Side-chain variants of an antibody against a RelE/ParE family toxin

The target is a type II toxin-antitoxin system RelE/ParE family toxin from Streptosporangiales: MGERSKARWRFYTTPSGAEVVSKEIREVLQGKPPLIELGNLMWRIEHDNVLDRDVRTLGRGLREARLSHAGNEYRLYYALLTDGEHLLLGLKFHQKGSGGAQERAIETARDRLAEWRSRI

The starting antibody Fv, with each chain numbered sequentially (H: for heavy, L: for light, no prefix for the target), is: VH: QVQLQQSGPRLVRPSQTLSLTCAISGDSVTSNYVAWNWIRQSPSRGLEWLGYTLNFWFWLNDYAVSVKSRITVNPDTSRNQFTLQLNSVTPEDTALYYCARFSFSTLLDYWGQGTLVTVSS VL: QSALTQPASVSGSPGQSITISCTGTSSNIGDSKFISWYQQHPDKAPKVLLYYVSNRASGVSSRFSGSKSGNTASLTISGLQAEDQADYHCSSSEDGTRTVFGGGTKLTVL

In silico complex, binder last:
């Protein structure tokens, strides 16, 4: 029986209410593919139905969801927060590129997570 | 359970705008992970996807290339429904029109009853 | 023309098995997981039978099964019954967003 509280997705917003993660998704995907595949991945995460290759942990509460489409790689960084409302908090979305772009995206996600936690 | 109830005119004159409405019960037009679609069917083309509106923490639309310049699909959150507007219709737009829900769990899982629209003078 | 190719008609006798093919490309069939099949009786809306290639929708008989090999998806109906006489439509979400349909297959039960 599914008896535990189920975490639900929410995207990080800044203290001023800016929808930074939603904007990243829109800009990176330009309102096109692979939006349905991202939705499917997020739905599967919400229902504990992911493959090992879909997600990994990055430490300090940060997780990485991985999406491949048409030779392109995408990353959604998120956290599972359980010390109040059970929440899947989307923190950063980007298309994986060369160089240090992934490290900068991870640091942005960590900064956003730290800021979110400071509100409690 | 989810039900989709369609309404709209059966006859539209060439060059006018075809407008159809799909009322939703058992779900919300604002539900995340759910796209609200229009699909039409004719003997010559079979089933043809036209477009959707989707709330993915922001409203998104996508439309079939064949109608993209003429189509709009809009949610109406106050009435829990969504609409199709297809401008500048011709007799080739004569078809049986369906609304349908796309969910990531079951794909196109609920369909409206269908509305036969004839375009003629 | 339809983006997915289905035979226009198939027929079978009660108790037999039949298979309906749906052929596309690597992008809309071979590499896609968003493949579904819909049954449509005369004067009725389509009803989902299978989704994600092979998952049966709620209440759908195990006589219906789905598979995919290369760029061809297949619907198989075993133990054919009179009520299976209907149109069958395959579908895929091309490039993960846009839905395309096959031309449909009329199944006649003899």
């Amino acid at each position: 029986m599914g008896e535990r509280s189920k975490a639900r997705w929410r995207f990080y917003t800044t203290p001023s209410g800016a929808e930074v993660v939603s904007k990243e998704i829109r800009e990176v995907l330009q309102g096109k593919p692979p939006l349905i595949e991202l939705g499917n991945l997020m739905w599967r995460i919400e229902h504990d139905n992911v493959l090992d290759r879909d997600v990994r942990t990055l430490g300090r509460g940060l997780r990485e969801a991985r999406l491949s489409h048409a030779g392109n790689e995408y990353r959604l960084y998120y956290a599972l927060l359980t010390d109040g409302e059970h929440l899947l908090l989307g923190l950063k979305f980007h298309q994986k590129g060369s160089g240090g772009a992934q490290e900068r995206a991870i640091e942005t996600a960590r900064d956003r997570l730290a800021e979110w936690r400071s509100r409690i | 359970q989810v039900q989709l109830q369609q309404s709209g005119p059966r006859l539209v004159r060439p060059s006018q705008t075809l407008s159809l409405t799909c009322a939703i019960s058992g779900d919300s037009v604002t539900s995340n992970y759910v796209a609200w679609n229009w699909i039409r069917q004719s003997p010559s083309r079979g089933l043809e996807w036209l477009g959707y509106t989707l709330n993915f923490w922001f409203w998104l639309n996508d439309y079939a290339v064949s109608v993209k310049s003429r189509i709009t699909v809009n949610p109406d959150t106050s009435r829990n429904q969504f609409t199709l507007q297809l401008n500048s219709v011709t007799p080739e737009d004569t078809a049986l029109y369906y609304c349908a829900r796309f969910s990531f769990s079951t794909l196109l899982d609920y369909w409206g009853q269908g509305t036969l629209v004839t375009v003629s003078s | 023309q339809s983006a997915l190719t289905q035979p226009a008609s198939v027929s079978g006798s009660p108790g037999q098995s039949i298979t309906i093919s749906c052929t596309g490309t690597s992008s809309n069939i071979g590499d896609s997981k968003f493949i579904s099949w819909y049954q449509q009786h005369p004067d009725k809306a389509p009803k989902v039978l299978l989704y994600y290639v092979s998952n049966r929708a709620s209440g759908v008989s195990s006589r219906f099964s789905g598979s995919k090999s290369g760029n061809t998806a297949s619907l198989t109906i075993s133990g054919l019954q009179a009520e299976d006489q209907a149109d069958y439509h395959c579908s895929s979400s091309e490039d993960g967003t846009r839905t395309v349909f096959g031309g449909g297959t009329k199944l006649t039960v003899l």

All structures and binding outcomes here are computed predictions, and experiments could show something different.

Q: Is predicted binding tighter or looser after H:F104E?

A: Looser. H:Phe104 in CDR-H3 lies against Ile36, Gly39, Asn40 and Trp43 on a target helix. Glutamate offers this largely nonpolar patch a charge in place of a ring, probably a poor exchange, although the variant cannot be placed reliably. The starting design remains the reference, the best so far.

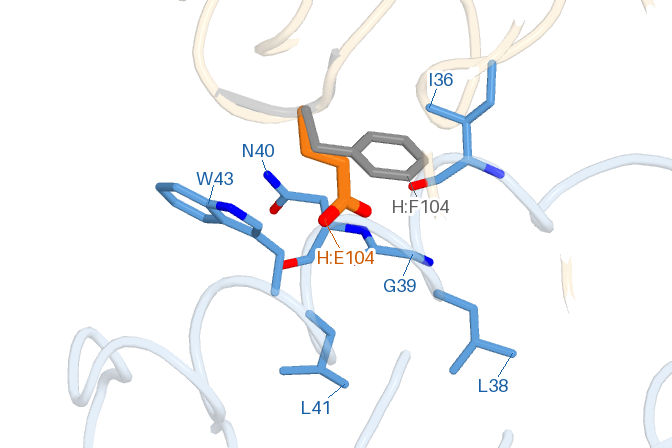
H:F104E laid onto the earlier pose near Ile36, Gly39 and Trp43, with the old side chain gray, the new one orange and target residues blue. Throughout, dashed lines are the polar contacts of just the one model drawn; some don't hold up in repeat predictions, and the text doesn't count them.

Q: How would you characterise the modelled outcome of H:L60K?

A: Essentially unchanged binding. H:Leu60 in CDR-H2 rests on Leu35, whereas lysine only grazes Gln30, Gly31 and Leu35. Elsewhere, H:Tyr33 gains a hydrogen bond to Glu46 and L:Lys33 a salt bridge to Glu37, while packing against Ser22, Pro33 and Asn40 is reduced. These changes may cancel out, and the mutation is not kept.

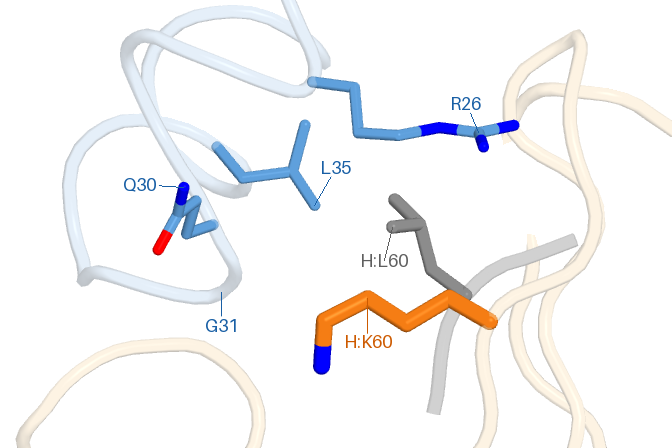
H:L60K beside Gln30, Gly31 and Leu35.

Q: Does H:F104G help or hurt predicted binding?

A: It hurts. Glycine removes the ring that covers Ile36, Gly39, Asn40 and Trp43, and the resulting pose is uncertain. Since no charge is added this time, losing the ring looks costly in itself, though a floppier CDR-H3 could contribute.

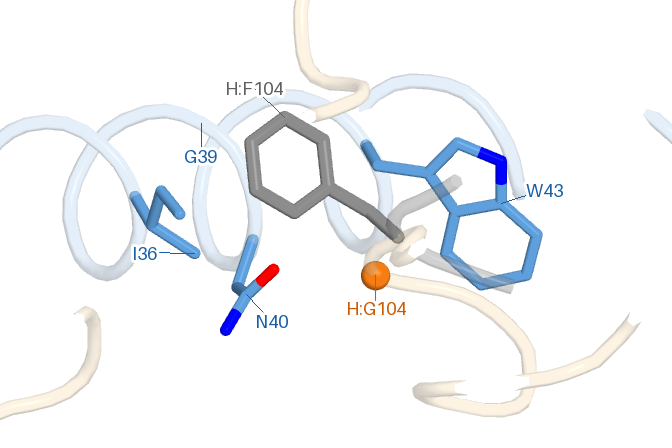
H:F104G with Ile36, Gly39, Asn40 and Trp43.

Q: I need predicted binding at least as good as the reference's. Does H:F58D clear that bar?

A: No, it falls short. H:Phe58 in CDR-H2 sits against the helical residues Ser22, Ile25 and Arg26. Aspartate might seem a partner for the arginine, but it is probably too short and polar to replace the ring's packing. No dependable pose is available to check this.

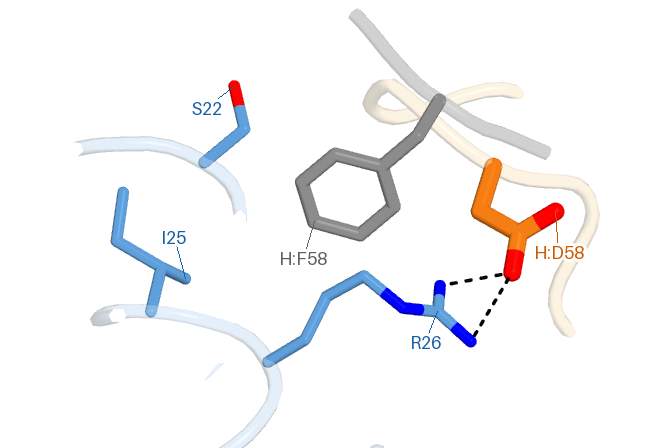
H:F58D next to Ser22, Ile25 and Arg26.

Q: Following H:Y33N, how does the binder compare with the reference?

A: It is predicted to bind worse. H:Tyr33 in CDR-H1 hydrogen-bonds to Trp9 and leans on Met42 and Trp43. Asparagine can also form hydrogen bonds, but probably lacks the reach and surface to do both jobs. Its own contacts are unresolved.

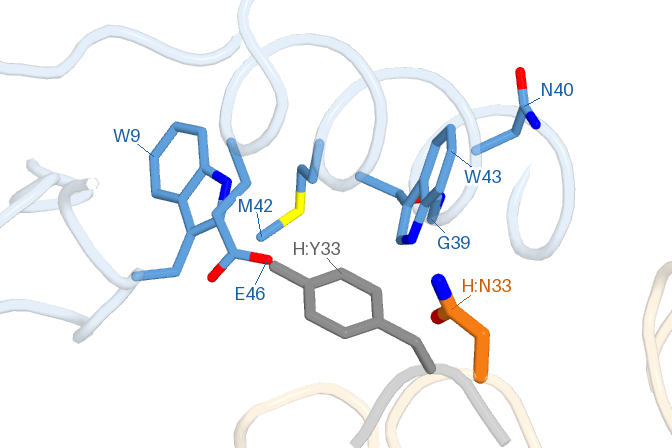
H:Y33N among Trp9, Met42 and Trp43.

Q: Should we expect tighter or looser binding after H:Y33R?

A: Looser. Arginine has the length that asparagine lacks, and Glu46 is nearby, yet no trustworthy pose emerges. Together, the two mutations suggest that the pocket of Trp9, Met42 and Trp43 prefers an aromatic ring, and H:Tyr33 stays.

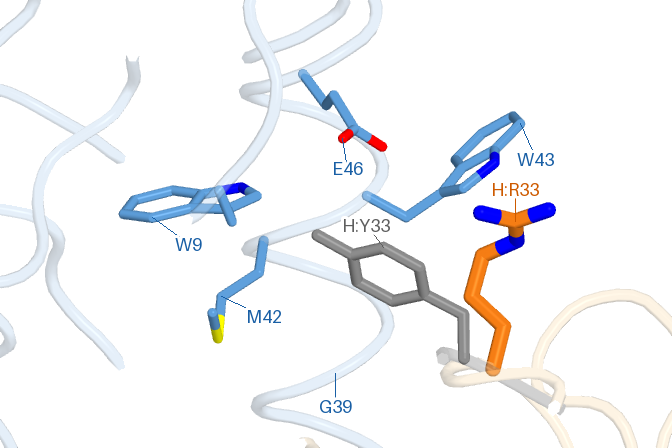
H:Y33R near Trp9, Met42, Trp43 and Glu46.

Q: What is the computed binding outcome of H:W57Y?

A: Impaired binding. H:Trp57 in CDR-H2 nestles against Met42 and the strand residues Trp9 and Phe11. Tyrosine meets the same three, so the contacts do not explain the drop. The larger indole may simply fill the space better, and it is retained.

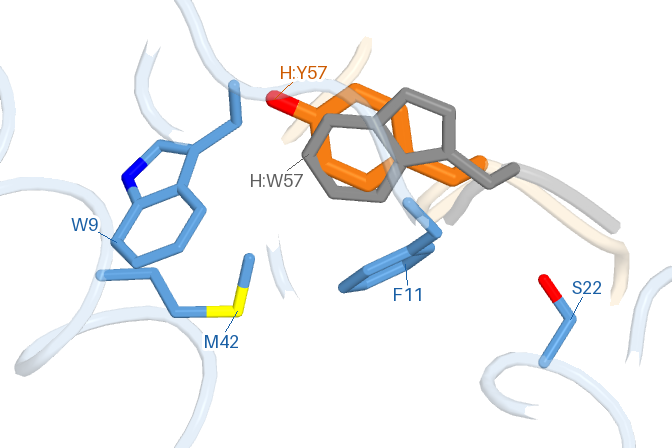
H:W57Y against Trp9, Phe11 and Met42.

Q: Is H:F102D predicted to help or hurt?

A: It hurts badly. H:Phe102 in CDR-H3 only brushes Ile36, too little contact to explain such a loss, and the aspartate variant has no reliable placement. The ring may support the loop or the pairing of the antibody chains, where a buried charge would be disruptive.

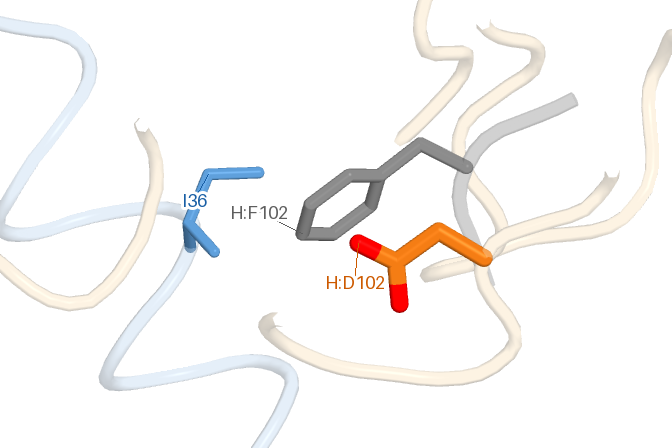
H:F102D beside Ile36.

Q: Does H:L60S at least match the reference in predicted binding?

A: Yes, and it surpasses it. Serine gives up leucine's packing with Leu35 and just skims Gln30, Gly31 and Leu35. Meanwhile H:Tyr33 picks up Gly39 and H:Phe58 loses Ser22. Lysine makes the same glancing contacts without a benefit, so the cause is unclear; perhaps a small residue lets neighbouring rings settle. H:L60S joins the reference.

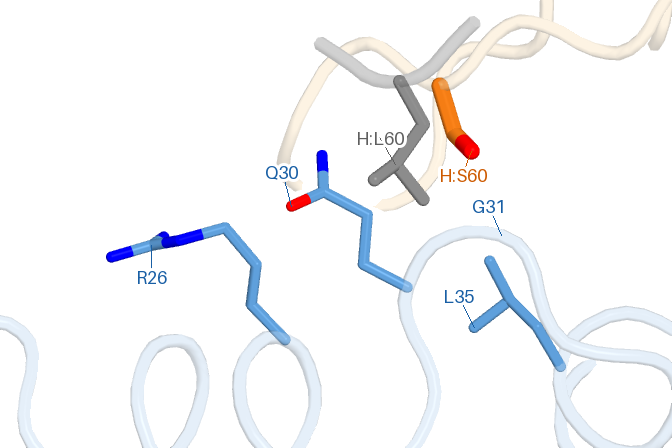
H:L60S near Gln30, Gly31 and Leu35.

Q: With H:F58R, how does modelled binding compare with the new reference?

A: It is far worse. H:Phe58 now touches Ile25, Arg26 and Leu35. Arginine would bring a positive charge beside Arg26 and two hydrophobic side chains, though its pose is too uncertain to interpret. With both charges faring poorly, this site seems to prefer nonpolar packing.

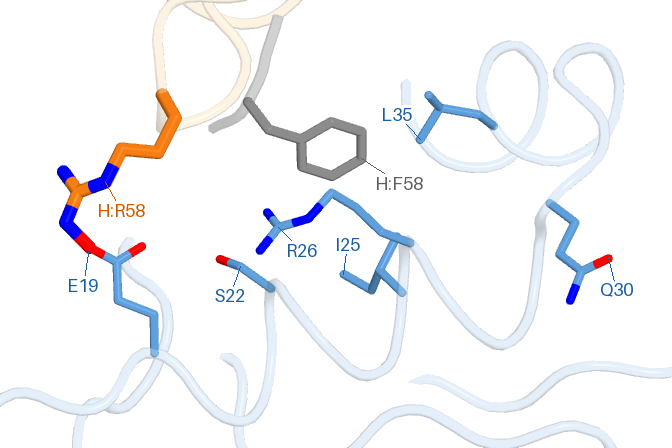
H:F58R with Ile25, Arg26 and Leu35.

Q: Does computed binding become tighter or looser with H:F104L?

A: Much looser. Leucine keeps phenylalanine's contacts with Gly39, Asn40 and Trp43 but misses Ile36, and L:Thr97 loses Ile36 as well. Hydrophobicity alone is apparently not enough. All three replacements point to a need for a broad ring lying across the helix, where Gly39 leaves room for one.

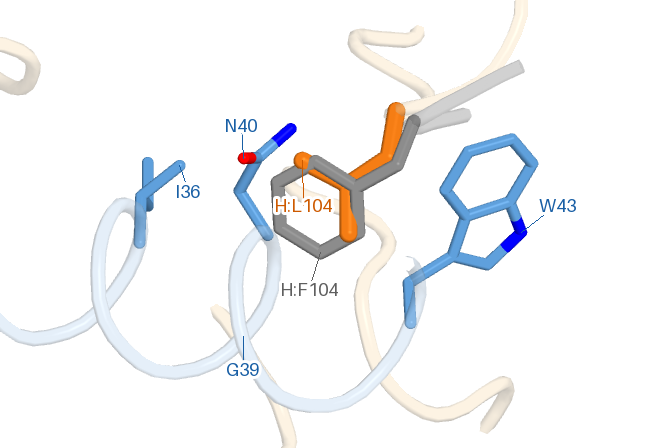
H:F104L alongside Ile36, Gly39, Asn40 and Trp43.

Q: How would you describe the predicted effect of L:T97L?

A: Improved binding. L:Thr97 in CDR-L3 contacts Pro33 and Ile36, while leucine engages Ile36 alone, plausibly as a better nonpolar match. Lys32 also gains a backbone hydrogen bond with H:Asn61 and packing from H:Asp62, so the benefit may be partly indirect. L:T97L is carried forward with H:L60S.

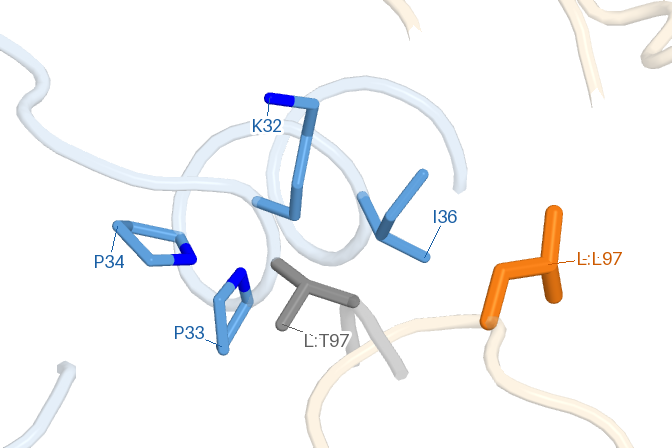
L:T97L near Lys32, Pro33 and Ile36.

Q: Does L:K33N help or hurt modelled binding?

A: Neither. L:Lys33 in CDR-L1 hydrogen-bonds to Asn40 but sits near the similarly charged Arg44, while asparagine makes no lasting contact. H:Phe58 and H:Trp59 gain contacts with Gln30, but those to Lys32 disappear and H:Tyr33 leaves Trp43. Any relief from repulsion may be offset by these losses. The reference keeps lysine.

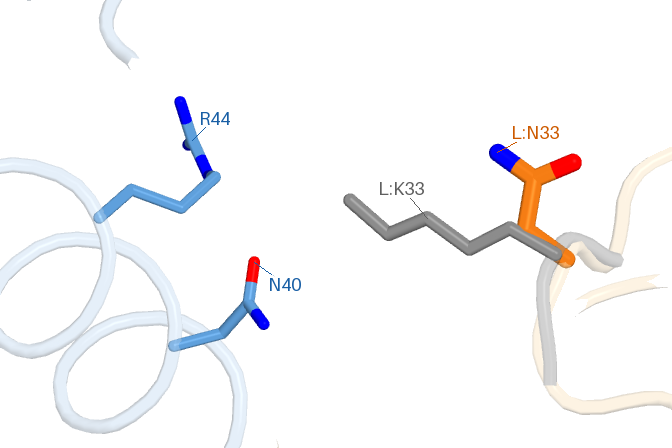
L:K33N with Asn40 and Arg44.

Q: If the bar is the reference's predicted binding, does L:F34Y clear it?

A: Yes, and it goes beyond it. L:Phe34 in CDR-L1 hardly reaches Asn40, whereas tyrosine presses against Ile36 and Glu37 and hydrogen-bonds to the latter, presumably through its added hydroxyl. The binder also shifts: H:Tyr33 hydrogen-bonds to Glu46, H:Phe102 meets Ile36 and H:Phe104 makes a backbone hydrogen bond with Asn40. These gains seem to outweigh losing the Lys32 contacts and H:Phe58's hold on Leu35. L:F34Y enters the reference.

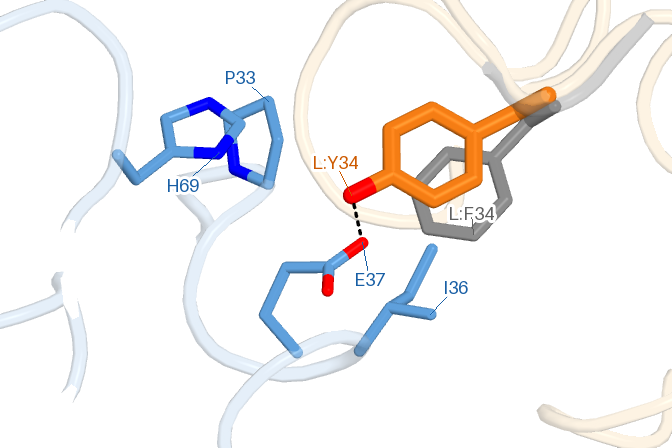
L:F34Y near Ile36 and Glu37, with the earlier binder laid onto the variant's pose.

Q: Following H:F102L, how is the binder expected to compare with the reference?

A: It is expected to bind worse. H:Phe102 now rests on Ile36, and leucine keeps no consistent contact with the target. Aspartate is also unfavourable here, even when the ring scarcely reaches Ile36, so phenylalanine may provide both direct packing and internal support. It stays.

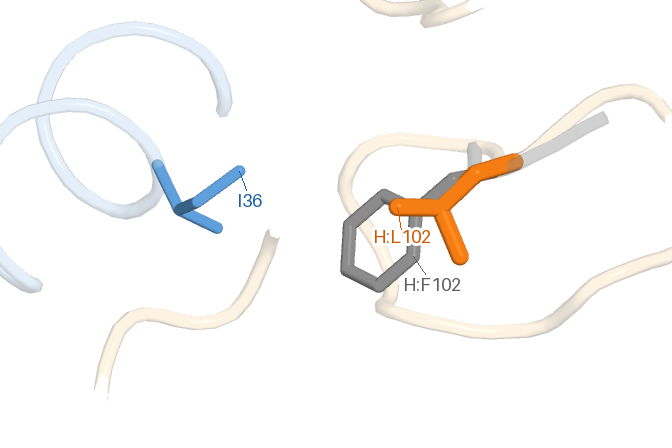
H:F102L next to Ile36.

Q: Tighter or looser predicted binding after H:F56S?

A: Far looser. H:Phe56 in CDR-H2 covers Leu35, Leu38, Gly39 and Met42, and serine holds on to none of them. The pose moves, and although H:Phe104 gains packing with Asn40, H:Tyr33 loses Glu46, H:Phe58 loses Arg26 and H:Phe102 loses Ile36. The ring probably anchors much of the interface, and the mutation is dropped.

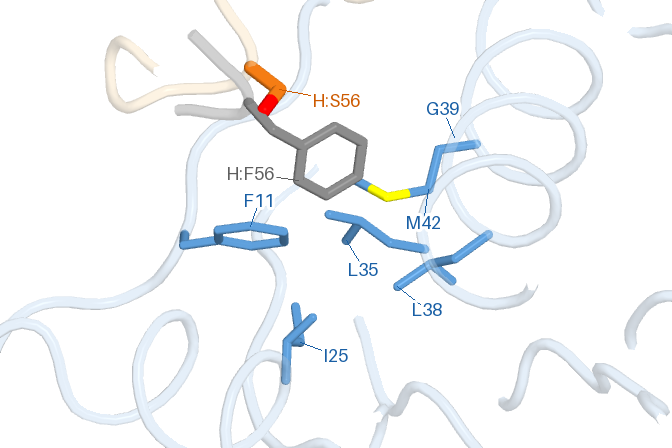
H:F56S among Leu35, Leu38, Gly39 and Met42.

The best design overall is H:L60S + L:T97L + L:F34Y, predicted to bind far better than the start through a confidently modelled interface: VH: QVQLQQSGPRLVRPSQTLSLTCAISGDSVTSNYVAWNWIRQSPSRGLEWLGYTLNFWFWSNDYAVSVKSRITVNPDTSRNQFTLQLNSVTPEDTALYYCARFSFSTLLDYWGQGTLVTVSS VL: QSALTQPASVSGSPGQSITISCTGTSSNIGDSKYISWYQQHPDKAPKVLLYYVSNRASGVSSRFSGSKSGNTASLTISGLQAEDQADYHCSSSEDGLRTVFGGGTKLTVL

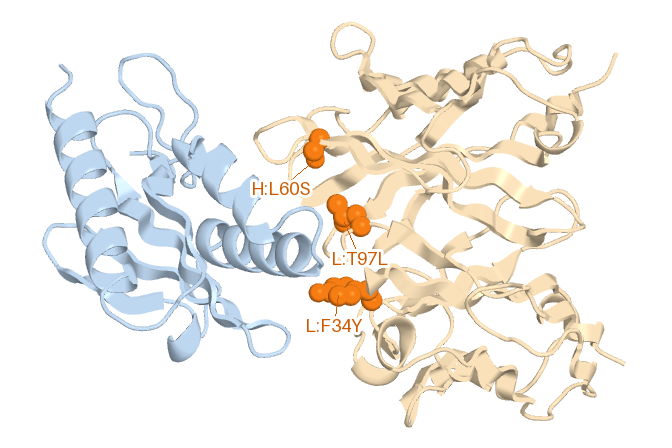
The final complex, with the target pale blue, the binder pale orange and side chains that differ from the start as orange spheres.

Against this target, the predictions favour aromatic rings covering the helical face from Leu35 to Trp43 and its surroundings. H:Phe56 takes Leu35, Leu38, Gly39 and Met42, H:Phe104 takes Ile36 and Gly39, and H:Phe102 adds to the cover on Ile36. Around them, H:Tyr33 lies on Gly39 and Trp43, H:Trp57 on Trp9, Phe11 and Met42, and H:Phe58 on Ser22, Ile25 and Arg26.

They also favour a nonpolar L:Leu97 against Ile36, a small H:Ser60 at the rim, and a ring that can hydrogen-bond to Glu37, as L:Tyr34 does. Other polar links join H:Tyr33 to Glu46, L:Tyr52 to Asn40 and L:Lys33 to Glu37, though that lysine appears replaceable in an earlier variant.

The changes to avoid, by these predictions, are charged or small residues in place of the heavy-chain rings. Even conservative trims, from tryptophan to tyrosine or phenylalanine to leucine, weaken modelled binding wherever they are tried.